Substitutions in a nanobody directed at a STAS domain-containing protein

The target was a STAS domain-containing protein, possibly a single domain of it. Its binding site combined exposed strand backbone with neighbouring loops and helices.

Target sequence: MSSGAPAGHPHVDTSQPLVMSLPAGPTREEVARLCAELAAAPPGEVRCRIDPHADGLAAVDALARLALAARRRGHRLTFHGAGPGLTALLRLTGLDEVL

Starting nanobody, 126 residues: EVQLLESGGGEVQPGGSLRLSCAASGFTLSNYLMSWYRQAPGKQREWVSTIKLGGRTYYAESVKGRFTISRDNAKNTLYLQMSSLRAEDTAVYYCAAGSIISANATEPPESDMDYWGQGTLVTVKP

Here is the predicted structure of the unmutated complex.
């Protein structure tokens, strides 16, 4: 470990959000890999970009799993870019409130 | 081109009411988390209210019970109905849109907002 200089640490501030992407039609294995990425990263802000063609219950399930994994690790996860189909499902189910 | 254009600001007596509008163009407003923020002279901009994709609404404690956020999807317009106005409500009001599904429980950070209007001034006489 480098010595702690009074003017600051030698380490770069890494407060920038982690960015990840959810593909259209995400498989269980793809989601598990993203969850592992969340578990390995230091707690912080995470932005998940959703493929605009991601739709259906598989996408809803993926969002729920990612949100749970982020919560367990202490991340602040946000989802961006949902297409109209997924948006409609989230409104109908009320899940936009809990994710 | 995406634009948000606020209107409806003006001068009002304490206890009065105003309705702010925010017309969106270049995107479908109902696919976005929509918020109002305000900035009083000499202060940092603060969150006022949010409407999420499913229509659920959230308010800052200082405006709860007095302000109502709503949207009209056919007109692609966001509204803020303000009642029982007080001098501390004097501010420039901004609408903002975020292409996010998930945010903090009630108050999205400004960094979650992709688009901002230029603001409309509300003055509540002392």
């Amino acid at each position: 470990m480098s010595s702690g200089a009074p003017a600051g640490h030698p380490h770069v501030d890494t407060s920038q959000p982690l960015v990840m992407s959810l593909p259209a039609g995400p498989t269980r294995e793809e989601v598990a890999r993203l969850c592992a990425e969340l578990a390995a990263a230091p707690p912080g802000e995470v932005r998940c970009r959703i493929d605009p063609h991601a739709d259906g219950l598989a996408a809803v399930d993926a969002l729920a799993r990612l949100a749970l994994a982020a919560r367990r690790r202490g991340h602040r996860l946000t989802f961006h870019g949902a297409g109209p189909g997924l948006t409609a499902l989230l409104r109908l189910t009320g899940l936009d409130e809990v994710l | 081109e995406v634009q948000l254009l606020e209107s409806g600001g003006g001068e009002v007596q304490p206890g009065g009411s105003l309705r702010l509008s925010c017309a969106a163009s270049g995107f479908t407003l109902s696919n976005y988390l929509m918020s109002w923020y305000r900035q009083a002279p000499g202060k940092q901009r603060e969150w006022v209210s949010t409407i999420k994709l499913g229509g659920r609404t959230y308010y800052a404690e200082s405006v709860k019970g007095r302000f109502t956020i709503s949207r009209d999807n056919a007109k692609n317009t966001l509204y803020l109905q303000m009642s029982s106005l007080r001098a501390e409500d004097t501010a420039v009001y901004y609408c903002a849109a975020g292409s996010i599904i998930s945010a903090n429980a009630t108050e999205p950070p400004e960094s979650d907002m992709d688009y901002w209007g230029q603001g409309t001034l509300v003055t509540v006489k002392p």

All structures and binding outcomes here were computed predictions, and none was measured experimentally. Residues are numbered sequentially along each chain, without an antibody numbering scheme.

In the starting model, the binder's third complementarity-determining region (CDR3) lay along the target's strand. Binder Ser99 and Ile101 formed main-chain hydrogen bonds with target Gly81 and Phe79, and binder Asp112 made a salt bridge to target Arg47. CDR2 met the target's helical residues Thr87, Arg91, Asp96 and Glu97. Each mutant was built on, and compared with, the best design so far, called the working design.

Given Ile100Leu in CDR3, the model expected diminished binding. Ile100 had rested against target His80, whereas the leucine mutant could not be placed reliably on the target. The two side chains are isomers, so shape may have mattered more than hydrophobicity alone. Isoleucine stayed.

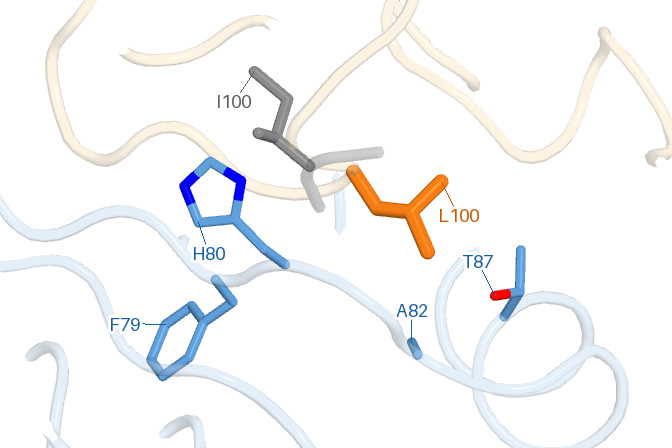
Ile100Leu beside target Phe79, His80, Ala82 and Thr87, with the old side chain gray, the new one orange and target residues blue. Throughout, dashed lines are the polar contacts of just the one model drawn; some don't hold up in repeat predictions, and the text doesn't count them.

Introduced into CDR2, Lys52Asp was a predicted setback for binding. Lys52 had only grazed target Asp96 and Glu97, yet the mutant had no dependable binding orientation. A carboxylate facing these acidic residues was probably repelled, and the lysine was retained.

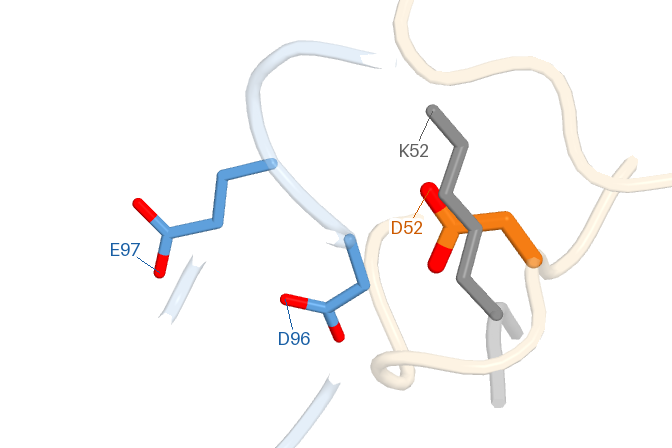
Lys52Asp near target Asp96 and Glu97.

Arg56Ser, also in CDR2, seemed to leave predicted affinity about where it was. Arginine had leaned on target Glu97, and serine hydrogen-bonded to it instead. Binder Lys52 gained a salt bridge to Glu97, but binder Ile101 lost its main-chain bond to target Phe79, and binder Asp112 its bridge to target Arg47. Gains and losses may have cancelled, and the working design was unchanged.

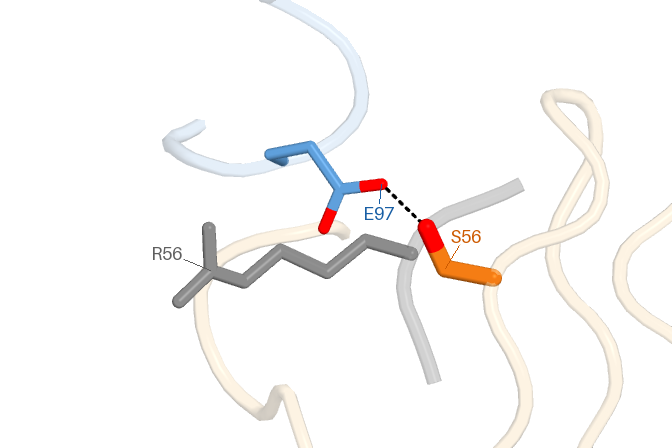
Arg56Ser next to target Glu97.

With Ala105Val introduced in CDR3, the computed affinity rose. Alanine had made no consistent contact, and valine only brushed target Arg76 and Thr78. Elsewhere, binder Lys52 formed a salt bridge with target Glu97, and binder Ser102 and Ala103 reached target Thr78 and Val98, although binder Pro109 left target Arg76. The branched side chain may have acted indirectly by reshaping the loop. Val105 entered the working design.

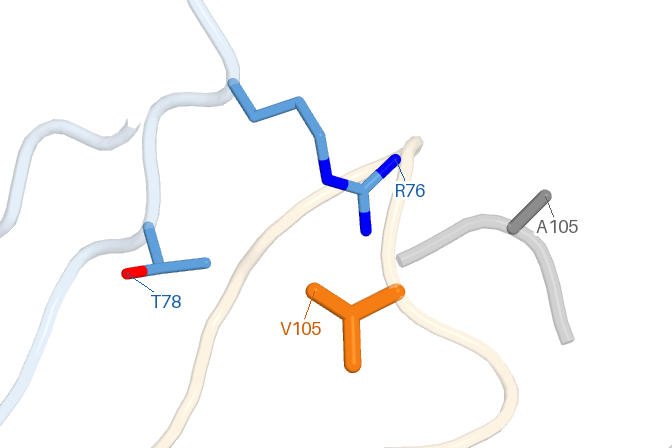
Ala105Val near target Arg76 and Thr78, with the old binder laid onto the new pose.

Modelled binding under Ala103Val, in the same loop, was improved. Alanine had touched target Glu97 and Val98 and paired with the backbone of target Leu99. The binder now shifted, setting valine against target Ala67, Arg71 and Leu77, with a main-chain bond to Leu77. Binder Asn104 gained a bond to the backbone of target His75, and binder Ile101 and Val105 settled against target Phe79 and Arg76. This closer fit along the strand apparently outweighed the contacts that binder Lys52 and Arg56 lost with target Glu97. Val103 was carried forward.

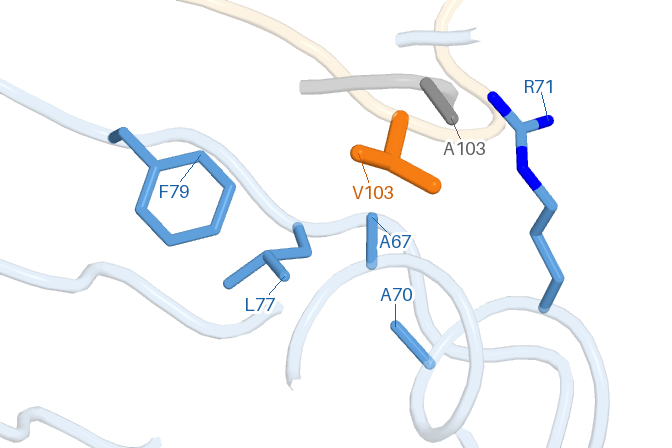
Ala103Val among target Ala67, Arg71, Leu77 and Phe79, with the old binder laid onto the new pose.

Given Asn31Asp/Ser99Asn, the model expected greatly improved binding. In CDR1, Asn31 had simply touched target Thr87, while aspartate added a hydrogen bond to it and a salt bridge to target Arg91. In CDR3, Ser99 had by now only skimmed the target, while asparagine lay against target Gly81, paired with its main chain and bonded to the backbone of Ala82. Binder Lys52 and Arg56 also gained bonds to the backbones of target Leu99 and Glu97. Both new residues found suitable polar partners, but their contributions could not be separated. Both joined the working design.

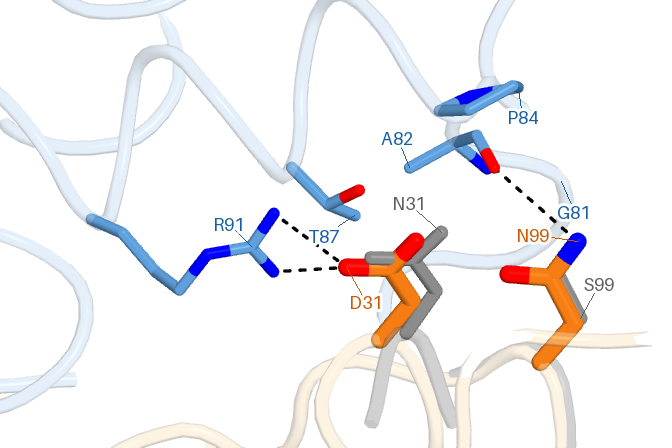
Asn31Asp/Ser99Asn with target Gly81, Ala82, Pro84, Thr87 and Arg91.

Introduced into CDR2, Gly54Asn was a setback for predicted binding. Glycine had scarcely reached target Asp96 and Glu97, whereas asparagine contacted both and bonded to the Asp96 backbone. However, target Thr87 lost its hydrogen bond with binder Asp31 and its contact with binder Leu53. The added bulk may have disturbed these neighbours, and glycine stayed.

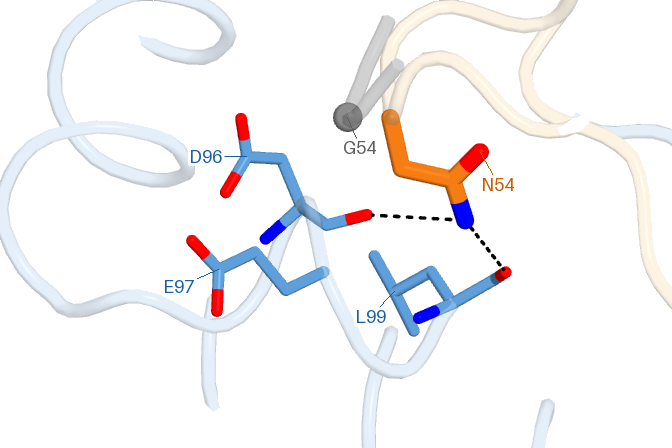
Gly54Asn beside target Asp96, Glu97 and Leu99.

Asn104Gln in CDR3 appeared to leave computed affinity far lower. Both amides lay against target Arg71, but only asparagine bonded to the backbone of target His75. Binder Leu53 also parted from target Thr87. The extra methylene probably moved the amide out of bonding position, and the mutant was dropped.

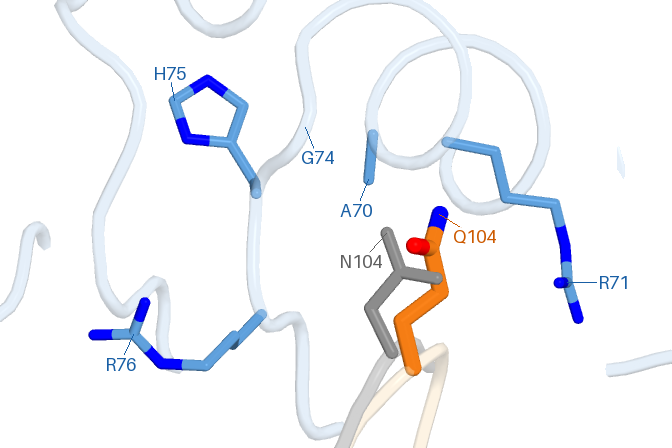
Asn104Gln near target Arg71, Gly74, His75 and Arg76.

With Val103Gln introduced, the predicted affinity fell. Glutamine gave up valine's seat against target Ala67 and Leu77, bonding instead to target Arg71 and the main chain of target Leu99. CDR2 rearranged too, gaining contact with target Asp96 while binder Lys52 lost its bond to Leu99. New polar bonds seemingly did not replace a compact nonpolar fit, so valine remained.

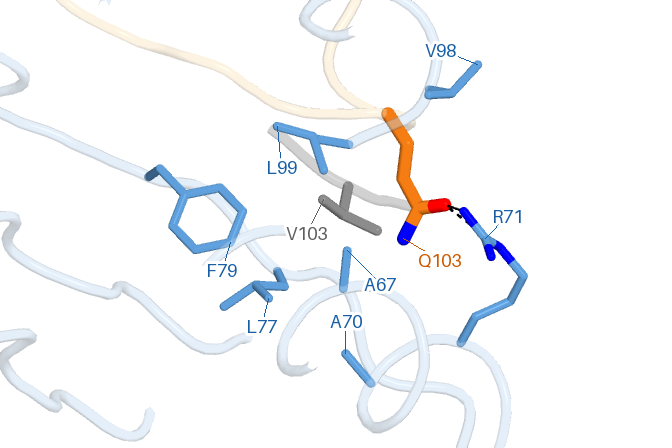
Val103Gln among target Ala67, Arg71, Leu77 and Leu99.

Modelled binding under Ser30Asp/Ile100Ser was severely impaired. Position 30 in CDR1 stayed at the fringe of target Arg91 with either residue. In CDR3, serine lost the close contact that isoleucine had made with target His80. The bonds from binder Asp31 to target Thr87 and from binder Lys52 to target Leu99 also disappeared. Uncovering His80 was a plausible cause, but neither substitution was tested alone, and neither was kept.

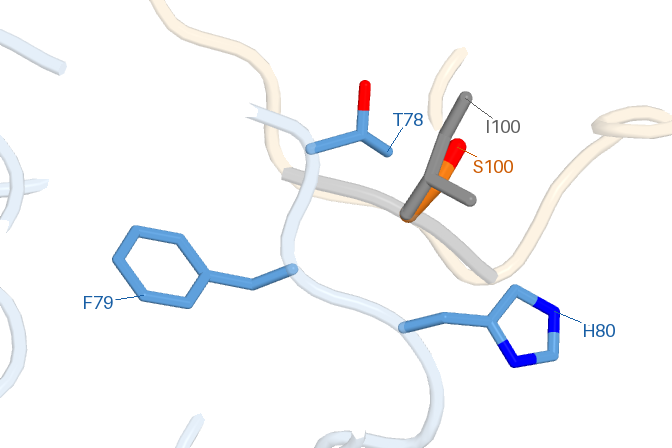
Ile100Ser beside target Thr78, Phe79 and His80.

Given Ile101Met/Asn104Met in CDR3, the model expected sharply diminished binding. Ile101 had nestled against target Phe79 and Leu99, and Asn104 had bonded to the backbone of target His75. The mutant yielded no trustworthy complex, so its contacts could not be read. Methionine is more flexible than isoleucine and lacks asparagine's amide, and either difference could have contributed. The pair was discarded.

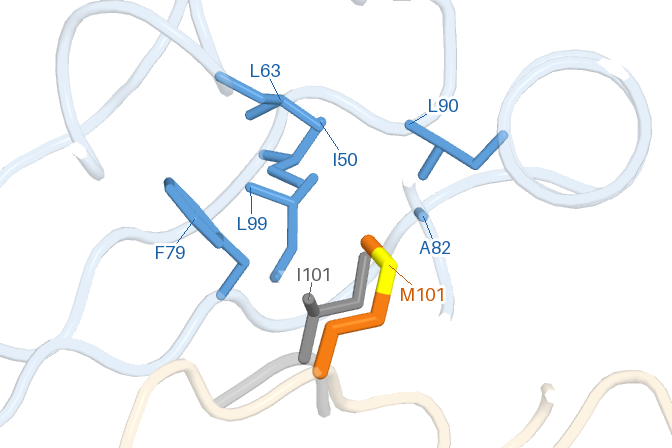
Ile101Met among target Leu63, Phe79, Leu90 and Leu99.

Introduced into the working design, Val103Phe was a large setback for predicted binding. The ring reached target Leu63, Ala67, Phe79, Leu95, Asp96 and Leu99, but valine's main-chain bond to target Leu77 was gone. Binder Ile101 exchanged target Leu99 for Leu90, and binder Lys52 lost its bond to Leu99. Phenylalanine was probably too large to fit while the loop stayed paired with Leu77. Valine was retained.

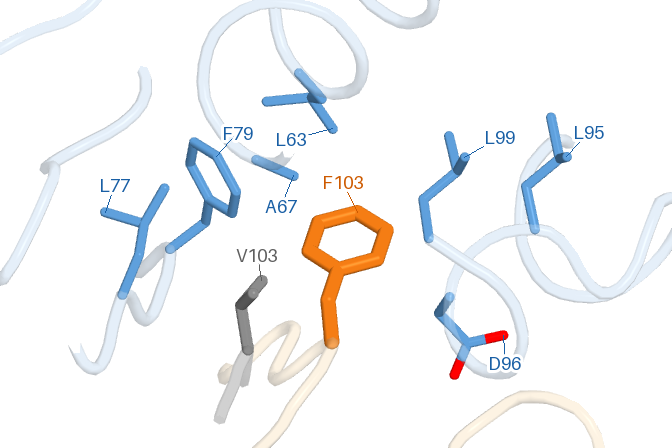
Val103Phe among target Leu63, Ala67, Leu77, Phe79 and Leu99.

Ile101Asn seemed to leave modelled affinity far lower. Asparagine kept the main-chain bond to target Phe79 and still touched Phe79 and Leu99, so local contacts alone did not explain the drop. Burying an amide among nonpolar groups likely carried a desolvation cost. Farther away, binder Asp31 lost its hydrogen bond to target Thr87, and binder Leu53 its contact there. Isoleucine stayed.

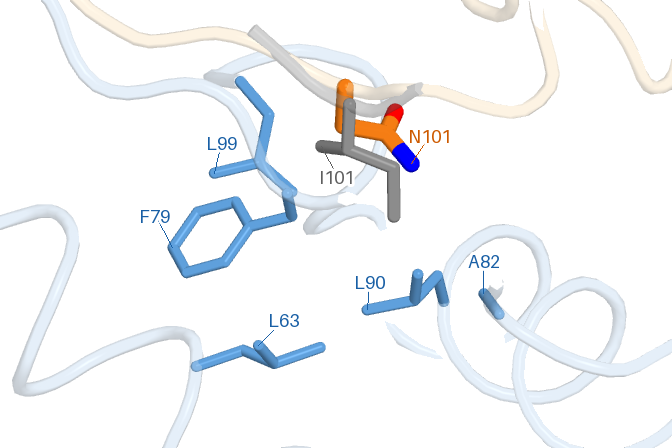
Ile101Asn surrounded by target Leu63, Phe79, Ala82, Leu90 and Leu99.

With Arg56Asn introduced in CDR2, the computed affinity fell. Asparagine preserved the bond to the backbone of target Glu97 and removed a positive charge close to target Arg71, but binder Lys52 lost its bond to target Leu99. Since serine had been tolerated here in the starting design, the cost may have come from disturbing the newer CDR2 arrangement. Arg56 was kept.

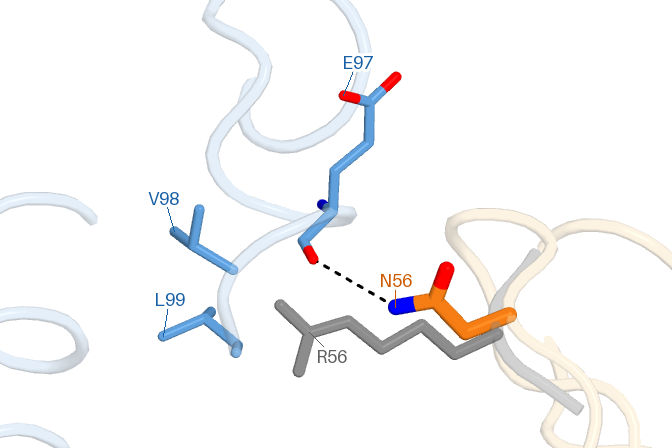
Arg56Asn beside target Glu97, Val98 and Leu99.

Predicted binding under Asn99Thr/Asn104Gln was greatly impaired. These CDR3 asparagines had bonded to the target backbone at Gly81, Ala82 and His75, and without them the model found no reliable placement. Asn104Gln had already been very costly alone, so the effect of threonine remained unknown. The working design stood.

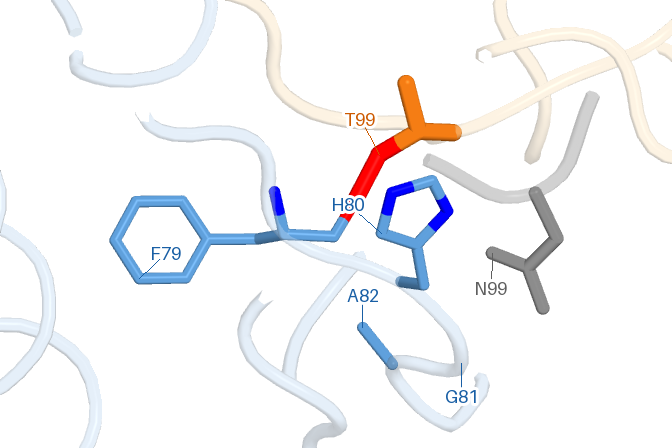
Asn99Thr near target Phe79, His80, Gly81 and Ala82.

Introduced into this binder, Asn104Asp was a setback for modelled binding. Aspartate formed a salt bridge with target Arg71 but lost the bond to the backbone of target His75. It resembles asparagine in size, yet its charged side chain cannot donate a hydrogen bond. The salt bridge perhaps compensated in part, making the loss smaller than with glutamine. The substitution was not adopted.

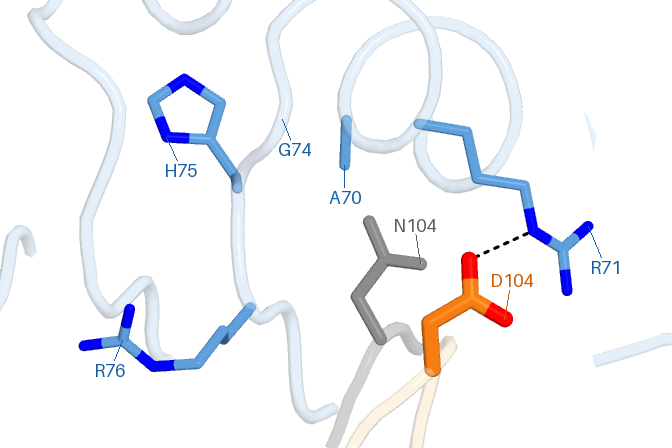
Asn104Asp beside target Arg71, Gly74, His75 and Arg76.

Asn104Arg appeared to leave predicted affinity far lower. Arginine made only glancing contact with target Arg71, His75 and Leu99, and the His75 bond was again absent. Binder Lys52 and Arg56 lost their bonds to the target backbone, although binder Gly54, Ile101 and Ser102 gained contacts. A long cationic side chain was probably ill suited to a spot beside target Arg71, and asparagine remained.

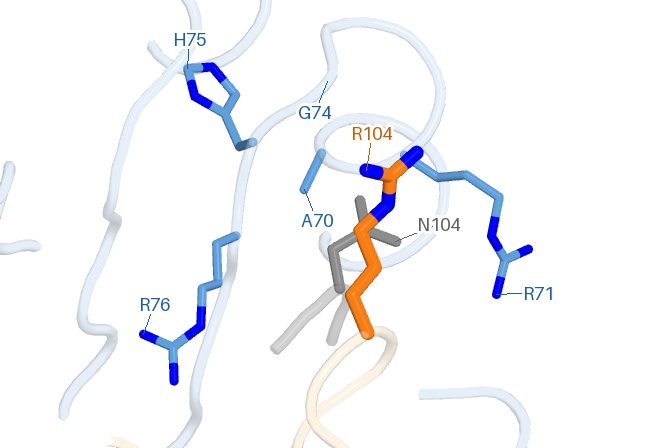
Asn104Arg near target Ala70, Arg71, His75 and Arg76.

The best design overall was Asn31Asp/Ser99Asn/Ala103Val/Ala105Val. It was predicted to bind far better than the starting nanobody, and its interface was modelled with confidence.

Final sequence: EVQLLESGGGEVQPGGSLRLSCAASGFTLSDYLMSWYRQAPGKQREWVSTIKLGGRTYYAESVKGRFTISRDNAKNTLYLQMSSLRAEDTAVYYCAAGNIISVNVTEPPESDMDYWGQGTLVTVKP

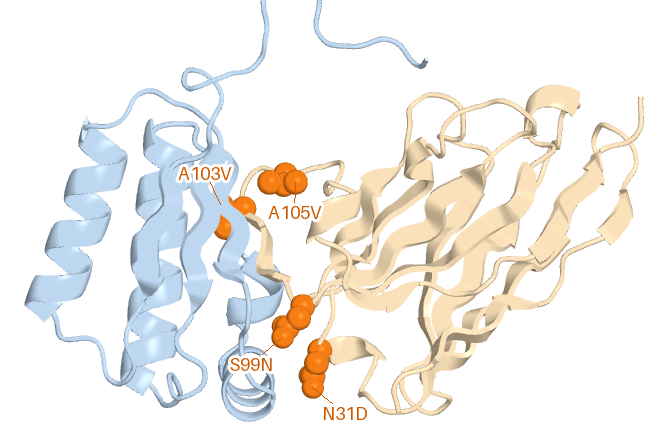
The final complex, with the target pale blue, the binder pale orange and side chains that differ from the start as orange spheres.

Against this target, the predictions favored a CDR3 whose main chain paired with target Gly81, Phe79 and Leu77 through binder positions 99, 101 and 103. They favored beta-branched nonpolar side chains along that loop: Ile100 on target His80, Ile101 against target Phe79 and Leu99, Val103 beside target Ala67 and Leu77, and Val105 on target Arg76. Short amides reached the target backbone, Asn99 at Ala82 and Asn104 at His75, with the clearer evidence for Asn104. Around this core, the favored design set binder Asp31 by target Thr87 and Arg91, binder Asp112 by target Arg47, and binder Lys52, Gly54 and Arg56 by the target's acidic C-terminal end.

The predictions argued against an acid at binder position 52, added bulk at 54, leucine at 100, a polar group at 101, a long or aromatic residue at 103, and every replacement tried at 104. They also gave little reason to trade an established bond to the target backbone for a new salt bridge or broader packing.